Mutating a nanobody against the putative monooxygenase YcnE

The starting design is a 120-residue nanobody that sits against a helical face of YcnE, a putative monooxygenase from Planctomycetota. All structures and binding effects here are predicted, not measured.

Target, possibly one domain of the protein: MSISKLITIKAKLNNEQNLLELLKEMVAESKKEMGCLTYDLYQETQNPREFSLMETWESKEDLKAHKQSEHFKYFVLKAPELIEDKSSVELIHHA

Starting nanobody: QVQLQESGGGLVQPGGSLRLSCAASGSDFTILDMGWYRQAPGKQREQVATIFRFGNTFYADSVKGRFTISRDNAKNTVYLQMNSLKPEDTAVYYCNADSANSWGKLSKSWGQGTQVTVSS

Predicted complex (target, then binder):
């Protein structure tokens, strides 16, 4: 059963561009993963520090593999410098 | 521990060009994000340009279109080509590398800095 997630990320002040480049790299590398069905990045038009990722993984095993990837580990390494706040929710797809 | 040595600073007239170089040692260069920061007297150090380990780049708005960062992994060196220099570019320029320390935390290494002065 596929897993859908919404990740909301708030950049630290003056780090919007650095976070954007890191997240664009995350998108590019994550889309290469076999079990990645969607991995789309959005930024709020009126709150440029606010970013969202819409992710769908084919299985829980694929999401686990994603969290062990080199690009995910790199994101975790850089995040404390760039990110003020982050939340994640699992979603049910209705339509 | 990453060690960084800058070169290429100097005095130049407005509209001129300089190329800064930074040689890195003490770590695998290919896994480092490399960058240039600058600090003018009485101001805080600011990010100028970064070249990430995957090759994508960041530029401060004040230098876009005038400065170009590049890296040569075979020579363990990052470059900053600075064109169309303005008096407001006058600062000490610092090379920076980001890596992981032995605890798995972000570690930032800095060079000693090289002075760039843009003056008529």
């Amino acid at each position: 059963m596929s897993i859908s997630k919404l990740i909301t990320i708030k950049a630290k002040l003056n780090n919007e561009q650095n976070l954007l480049e890191l997240l664009k790299e995350m998108v590019a590398e994550s889309k290469k993963e076999m079990g990645c069905l969607t991995y789309d990045l959005y930024q709020e038009t009126q709150n440029p520090r606010e970013f969202s990722l819409m992710e769908t993984w084919e299985s829980k095993e694929d999401l686990k593999a994603h969290k062990q990837s080199e690009h995910f580990k790199y994101f975790v390494l850089k995040a404390p410098e760039l990110i003020e706040d982050k939340s994640s929710v699992e979603l049910i797809h209705h339509a | 521990q990453v060690q960084l040595q800058e070169s290429g600073g100097g005095l130049v007239q407005p509209g001129g060009s300089l190329r800064l170089s930074c040689a890195a040692s003490g770590s695998d260069f290919t896994i480092l994000d490399m960058g240039w920061y600058r600090q003018a007297p009485g101001k805080q150090r600011e990010q100028v340009a970064t070249i990430f380990r995957f090759g994508n780049t960041f530029y401060a708005d004040s230098v876009k279109g005038r400065f170009t960062i590049s890296r040569d992994n075979a020579k363990n060196t990052v470059y900053l080509q600075m064109n169309s220099l303005k008096p407001e570019d006058t600062a000490v320029y610092y090379c920076n590398a980001d890596s992981a320390n032995s605890w798995g935390k972000l570690s930032k290494s800095w060079g000693q800095g090289t002075q760039v002065t843009v003056s008529s």

Numbering is sequential along each chain, not an antibody scheme. The nanobody's CDR2 lies against the target's Gln17, Glu21, Glu25 and Tyr74, while CDR3 meets its Lys78 and Glu81. Asp33 in CDR1 hydrogen-bonds to target Tyr74, and framework Gln47 to target Asn18. Each mutant is built on the running best, and all mutations are in the nanobody.

1. The first mutant combines p.Thr30Arg in CDR1 with p.Trp103Gly in CDR3, where neither old residue steadily touches the target. Here's the takeaway: predicted binding improves, and both mutations carry forward. The new residues make no steady contact either, so the interface doesn't explain the gain.

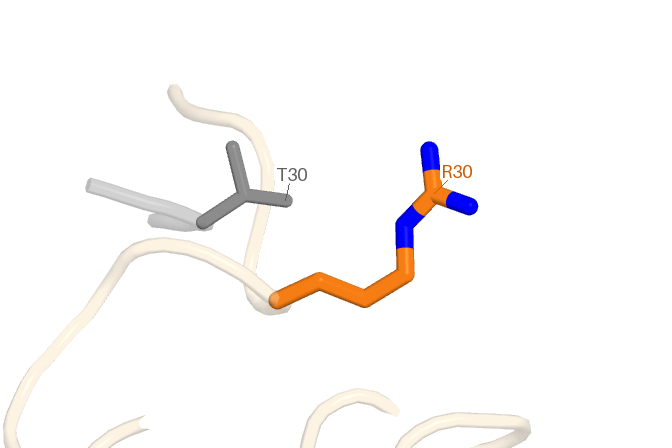
Close-up of p.Thr30Arg, with the old side chain gray and the new one orange; target residues, blue in these close-ups, are too distant to appear here. Each close-up shows one of several predicted models, with close polar atoms joined by dashes; the description keeps to bonds found in a majority of the models.

2. Next come p.Asn56His and p.Asp98Trp. Asn56 in CDR2 hydrogen-bonds to target Glu21, including its backbone, and Asp98 in CDR3 forms a salt bridge with target Lys78, close to Glu81. Computationally, this mutant binds far less favorably than the running best and is dropped. No reliable pose emerges. Tryptophan cannot keep the salt bridge, but histidine may share the blame.

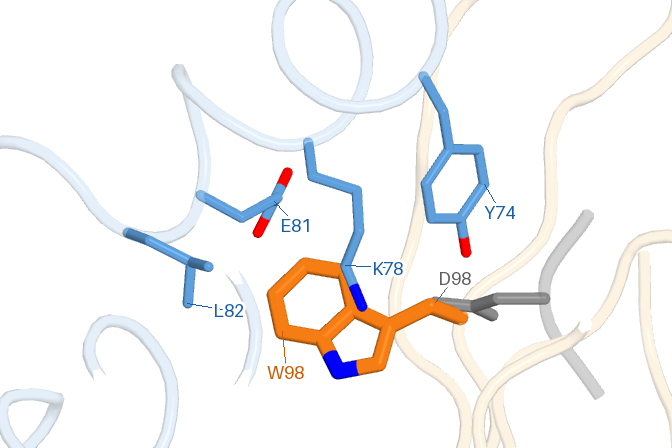
p.Asp98Trp with target Tyr74, Lys78, Glu81 and Leu82.

3. The mutation p.Phe58Leu changes a CDR2 residue resting on target Gln17 and Asn18. If it is applied, binding is expected to go up, so it joins the running best. Leucine keeps both contacts. Elsewhere, Asp33 gains a salt bridge with target Lys78, and Ala100 and Leu106 reach target Leu77. The smaller side chain may let the nanobody settle more snugly.

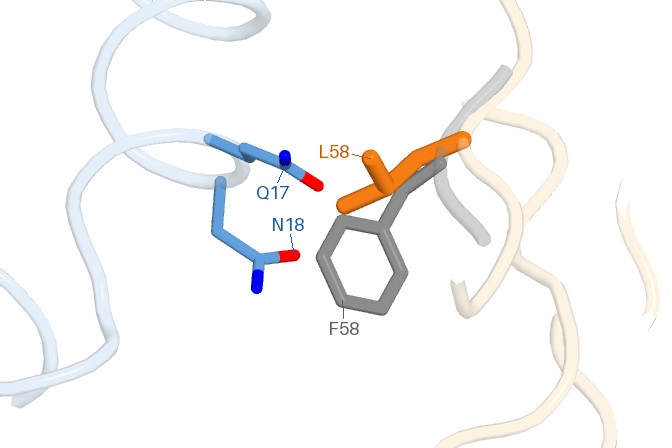
p.Phe58Leu with target Gln17 and Asn18.

4. Now p.Asn56Ser replaces the asparagine that hydrogen-bonds to target Glu21. Tried alone, it makes binding drop sharply, per the model, and is discarded. The complex has no dependable pose. In this background, the shorter serine may fail to reach Glu21.

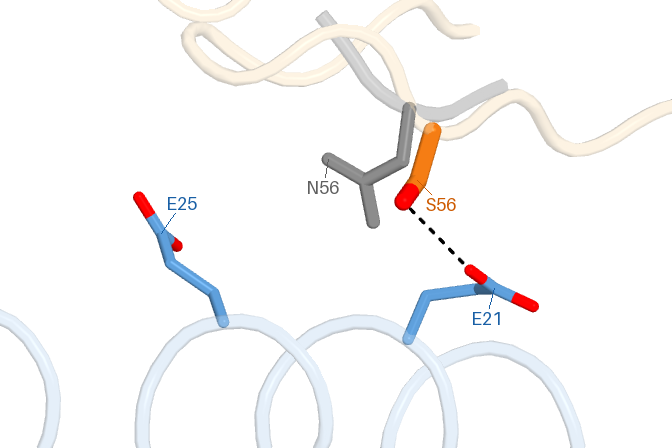
p.Asn56Ser with target Glu21 and Glu25.

5. This mutant combines p.Asn56Ser, p.Leu58Phe and p.Lys105Ile. On the target, Asn56 bonds to Glu21, Leu58 rests on Gln17 and Asn18, and Lys105 in CDR3 grazes Leu77. The takeaway: predicted binding deteriorates badly, and none is kept. Ser56 only brushes Glu21, while Phe58 and Ile105 touch what their predecessors did. Asp33 loses its bridge to target Lys78 and sits near target Glu25, a plausible source of repulsion.

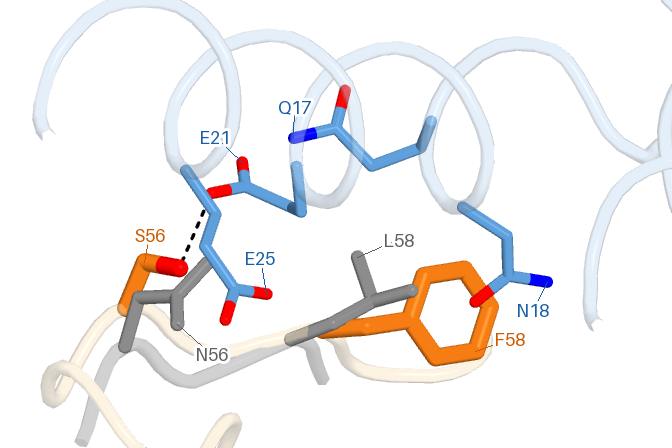
p.Leu58Phe and p.Asn56Ser with target Gln17, Asn18, Glu21 and Glu25.

6. In CDR3, p.Ala100Lys and p.Lys105Tyr change residues that respectively pack against and skim target Leu77. Computationally, the pair compares very unfavorably with the running best and is dropped. No convincing pose forms. A long, charged lysine may suit that hydrophobic contact poorly, though the two effects aren't separated.

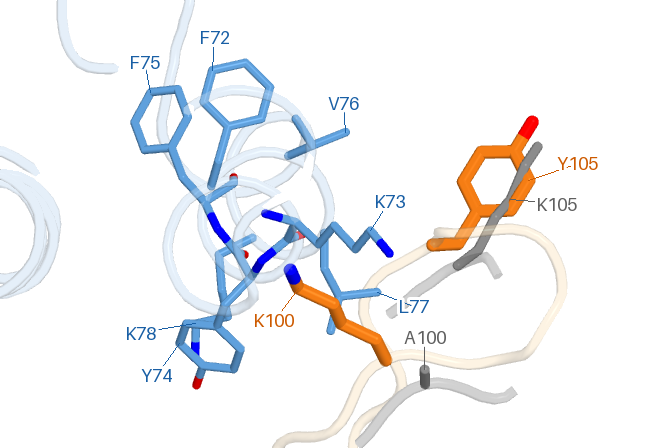
p.Ala100Lys and p.Lys105Tyr, overlaid on the earlier pose, with target Phe72 through Lys78.

7. Here p.Asn56Ser and p.Lys105Ile replace the hydrogen-bond partner of target Glu21 and the residue grazing target Leu77. If both are applied, binding is predicted to go far down, so the running best stands. The pose is uncertain, and isoleucine evidently doesn't make up for the serine.

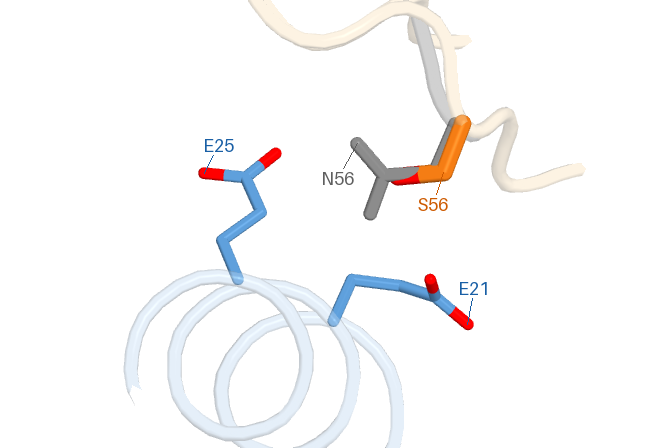
p.Asn56Ser, overlaid on the earlier pose, with target Glu21 and Glu25.

8. This mutant has p.Phe29Asp, p.Asn56Ser and p.Lys105Ile. Phe29 in CDR1 has no steady target contact, Asn56 bonds to target Glu21, and Lys105 skims target Leu77. With this trio, binding rises greatly, per the model, and all three carry forward. Ser56 now packs against target Glu25 and hydrogen-bonds to it through side chain and backbone, while Ile105 still only skims Leu77. Arg30 gains a salt bridge with target Glu70, and Leu32 and Arg53's backbone engage target Tyr74. Only p.Phe29Asp separates this from mutant 7, so it makes the difference in this combination. Asp29 has no steady contact itself and may work by reshaping the loops.

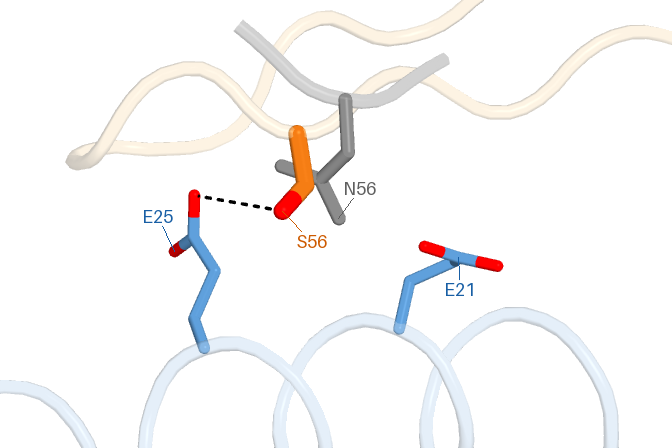
p.Asn56Ser with target Glu21 and Glu25.

9. The mutation p.Ser107Thr changes a CDR3 residue with no lasting target contact. Here's the takeaway: predicted binding holds steady, and serine stays. Threonine also stays clear, so its extra methyl probably has little to affect.

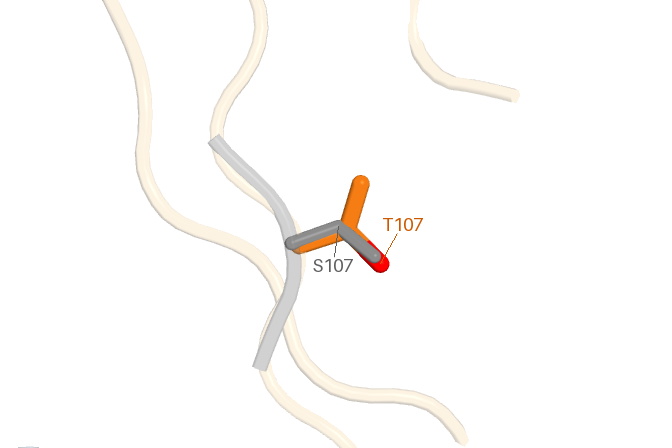
p.Ser107Thr, with no target residue near enough to draw.

10. Next are p.Asp33Ser and p.Ser56Asp. Asp33 packs against and hydrogen-bonds to target Tyr74 and pairs with target Lys78, while Ser56 holds target Glu25. Computationally, this mutant binds much less favorably than the running best and is discarded. It has no trustworthy pose. Removing a salt-bridging charge and placing an acid beside Glu25 could each hurt.

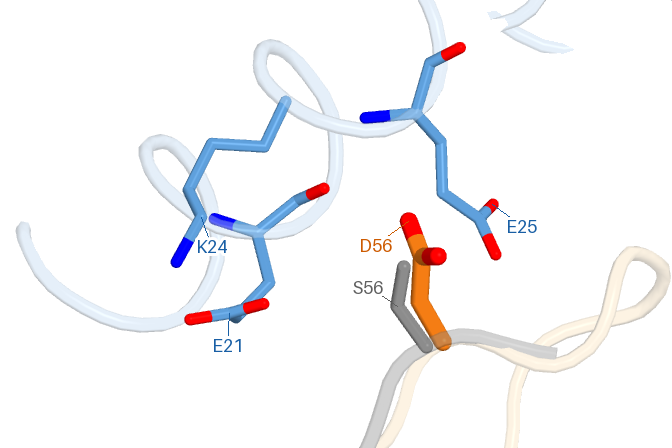
p.Ser56Asp, overlaid on the earlier pose, with target Glu21, Lys24 and Glu25.

11. This mutant pairs p.Leu32Val with p.Asp98Glu. Leu32 in CDR1 rests on target Tyr74, and Asp98 bridges to target Lys78 near Glu81. If both are applied, binding is expected to go down, so neither is kept. The new residues retain those contacts, and Arg53 even gains a salt bridge with target Glu70. The contacts don't explain the loss, though side-chain length may matter.

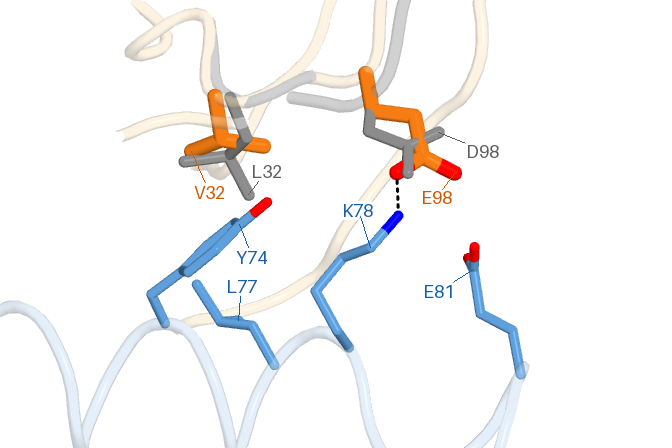
p.Asp98Glu and p.Leu32Val with target Tyr74, Leu77, Lys78 and Glu81.

12. In CDR2, p.Phe52Tyr changes a ring lying against target Glu21, and p.Gly55Phe a glycine whose backbone bonds to target Glu25. Tried together, they make modelled binding drop steeply and are dropped. No reliable pose remains. The loop may need glycine's backbone freedom, or there may be no room for tyrosine's hydroxyl.

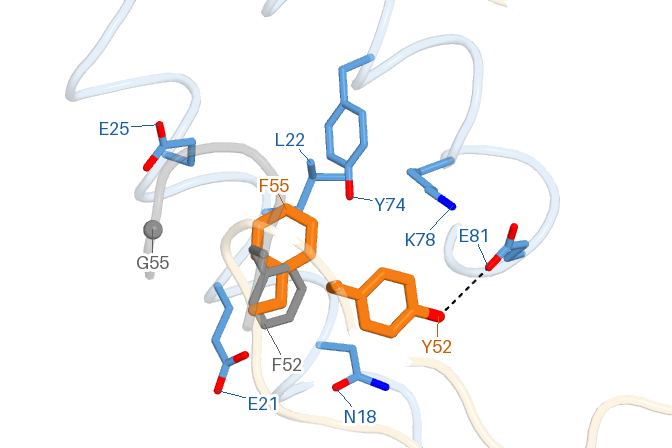
p.Phe52Tyr and p.Gly55Phe with nearby target residues, including Glu21, Leu22, Glu25 and Tyr74.

13. Now come p.Asp28Thr in CDR1 and p.Asn101Ser in CDR3, neither position steadily touching the target. The takeaway: predicted binding improves, and both carry forward. The new residues also stay off the surface. Leu32 gains packing on target Leu77 and Leu106 on target Lys78, while Arg30 loses target Glu70 and Ala100 loses Leu77. The benefit looks indirect and can't be assigned to either mutation.

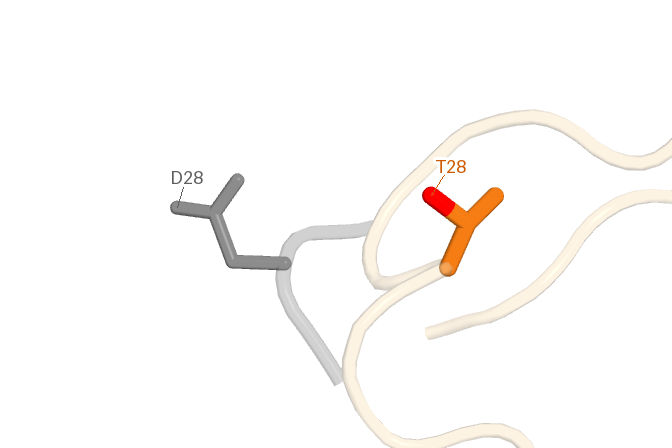
p.Asp28Thr, with the old binder overlaid on the new pose and no target residue near enough to draw.

14. This mutant combines p.Phe54His with p.Leu106Lys. Phe54 in CDR2 lies against target Glu25, Glu29, His71 and Tyr74, its backbone bonding to Glu25, and Leu106 in CDR3 rests on target Lys78 and Glu81. Computationally, the pair fares far worse than the running best and is discarded. The pose is unresolved. Both mutations make a hydrophobic contact polar, and lysine could also repel Lys78.

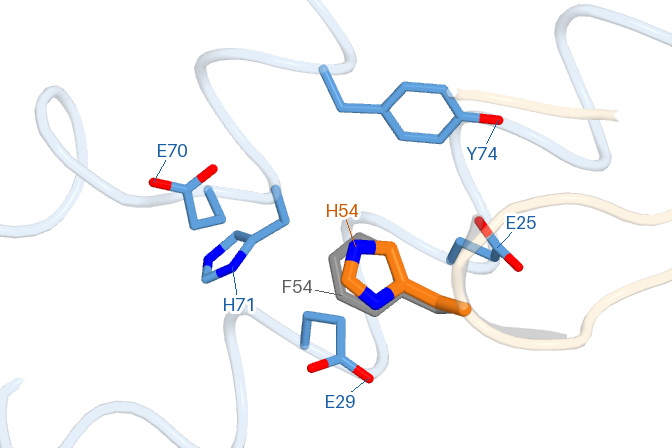
p.Phe54His, overlaid on the earlier pose, with target Glu25, Glu29, Glu70, His71 and Tyr74.

15. Here p.Phe54His alone replaces the ring lying among target Glu25, Glu29, His71 and Tyr74. If it is applied, binding is predicted to fall a long way, so phenylalanine stays. Again no credible pose forms. The smaller, more polar histidine probably fills this spot poorly, and it could account for mutant 14 by itself.

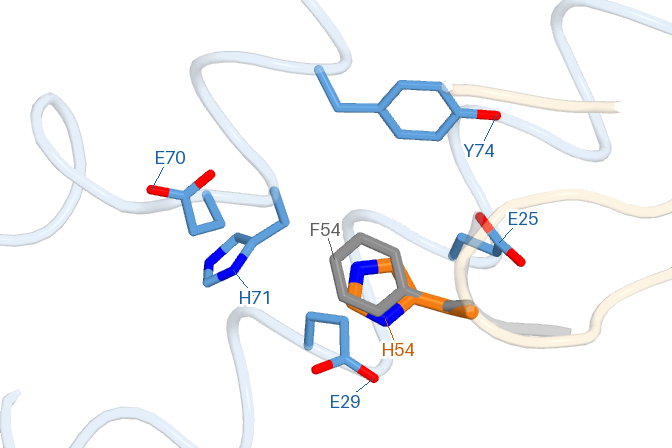
p.Phe54His, overlaid on the earlier pose, among target Glu25, Glu29, Glu70, His71 and Tyr74.

16. Next are p.Tyr59Phe, at a CDR2 position without steady target contact, and p.Ile105Tyr, where isoleucine grazes target Leu77. With these, binding holds steady, per the model, and the running best is unchanged. Phe59 stays clear and Tyr105 just brushes Leu77, suggesting both positions are peripheral.

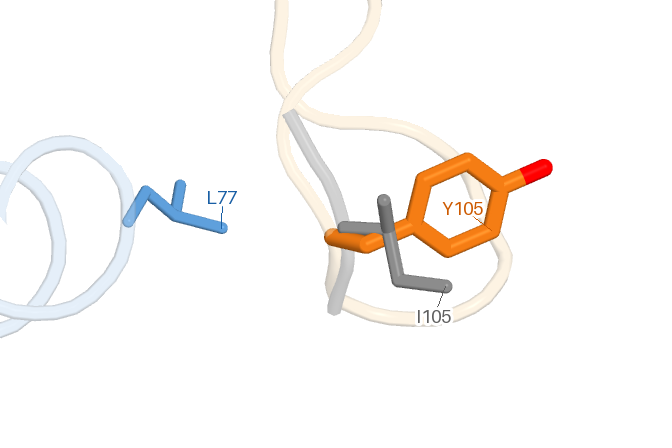
p.Ile105Tyr with target Leu77.

17. The single mutation p.Asp33Ser replaces the acid that engages target Tyr74 and Lys78. Here's the takeaway: predicted binding deteriorates severely, and aspartate stays. No dependable pose is found. Serine is shorter and uncharged, so it likely cannot serve both partners. This change could also have been enough to sink mutant 10.

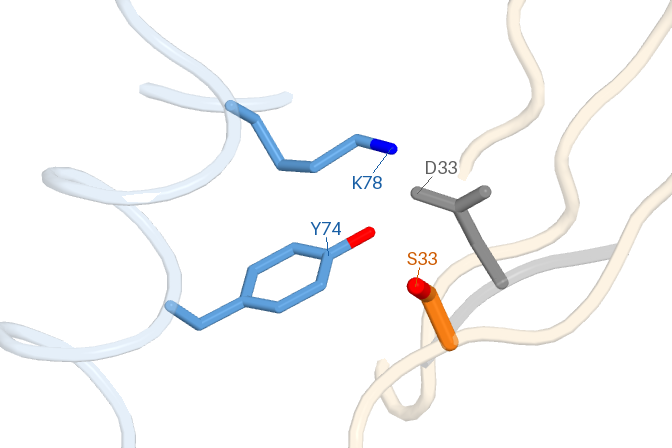
p.Asp33Ser with target Tyr74 and Lys78.

18. In CDR3, p.Gly104Ser changes a residue skimming target Leu77, and p.Leu106Pro one resting on target Lys78 and Glu81. Computationally, this mutant binds less favorably than the running best and is dropped. Ser104 still skims Leu77, but Pro106 packs there instead of on Lys78 and Glu81. Asp33 loses packing on target Tyr74, while Phe54 picks up target Glu70. Both mutations restrict the backbone, which may shift the loop.

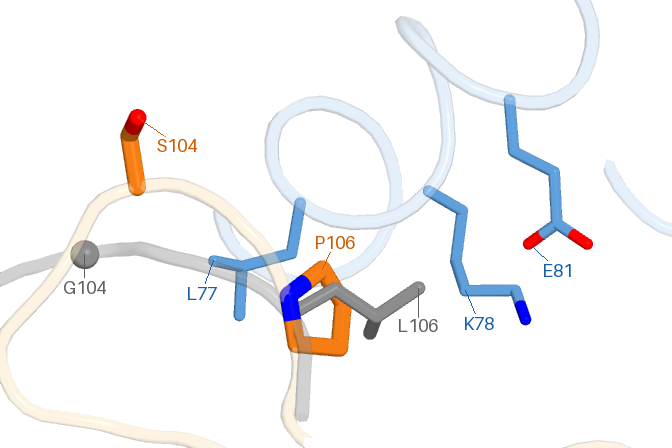
p.Leu106Pro and p.Gly104Ser with target Leu77, Lys78 and Glu81.

The overall best is mutant 13, with a confidently modelled interface and predicted binding far better than the start. It carries p.Asp28Thr, p.Phe29Asp, p.Thr30Arg, p.Asn56Ser, p.Phe58Leu, p.Asn101Ser, p.Trp103Gly and p.Lys105Ile.

Final nanobody: QVQLQESGGGLVQPGGSLRLSCAASGSTDRILDMGWYRQAPGKQREQVATIFRFGSTLYADSVKGRFTISRDNAKNTVYLQMNSLKPEDTAVYYCNADSASSGGILSKSWGQGTQVTVSS

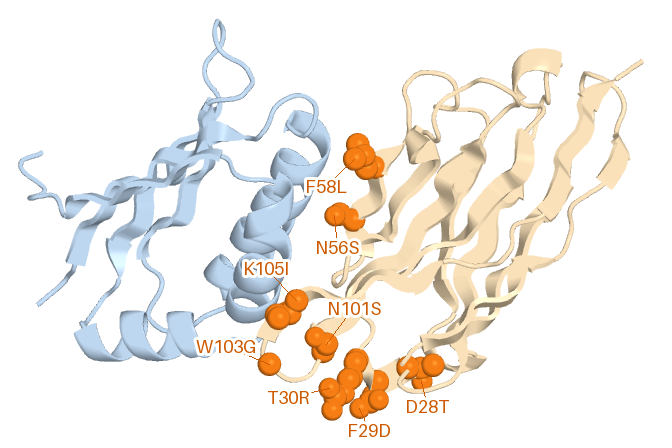
The final complex, with the target pale blue, the nanobody pale orange and side chains that differ from the start as orange spheres.

So what does this target want? The predictions most clearly favor the nanobody's Asp33, an acid serving target Tyr74 and Lys78, and Phe54, a hydrophobic ring among target Glu25, Glu29, His71 and Tyr74. They prefer leucine to phenylalanine at binder position 58, against target Gln17 and Asn18. A small hydrogen-bonding Ser56 suits target Glu25, but is favored only in designs that also carry Asp29.

The best model also keeps the nanobody's Phe52 on target Glu21 and Leu22, Gly55 bonded to target Glu25, and Leu32 on target Tyr74 and Leu77. Its Asp98, Leu106 and Lys108 meet the target's Lys78 and Glu81 with complementary charges and hydrophobic packing. None of these positions was mutated alone, so their individual importance is less certain.

The predictions argue against serine at binder position 33 and histidine at 54. More tentatively, they disfavor bulk at 55, 98 or 100, an acid at 56, and lysine or proline at 106. Binder positions 59, 105 and 107 look more tolerant, and loop residues that don't touch the target deserve attention, since changes there can reshape the modelled interface.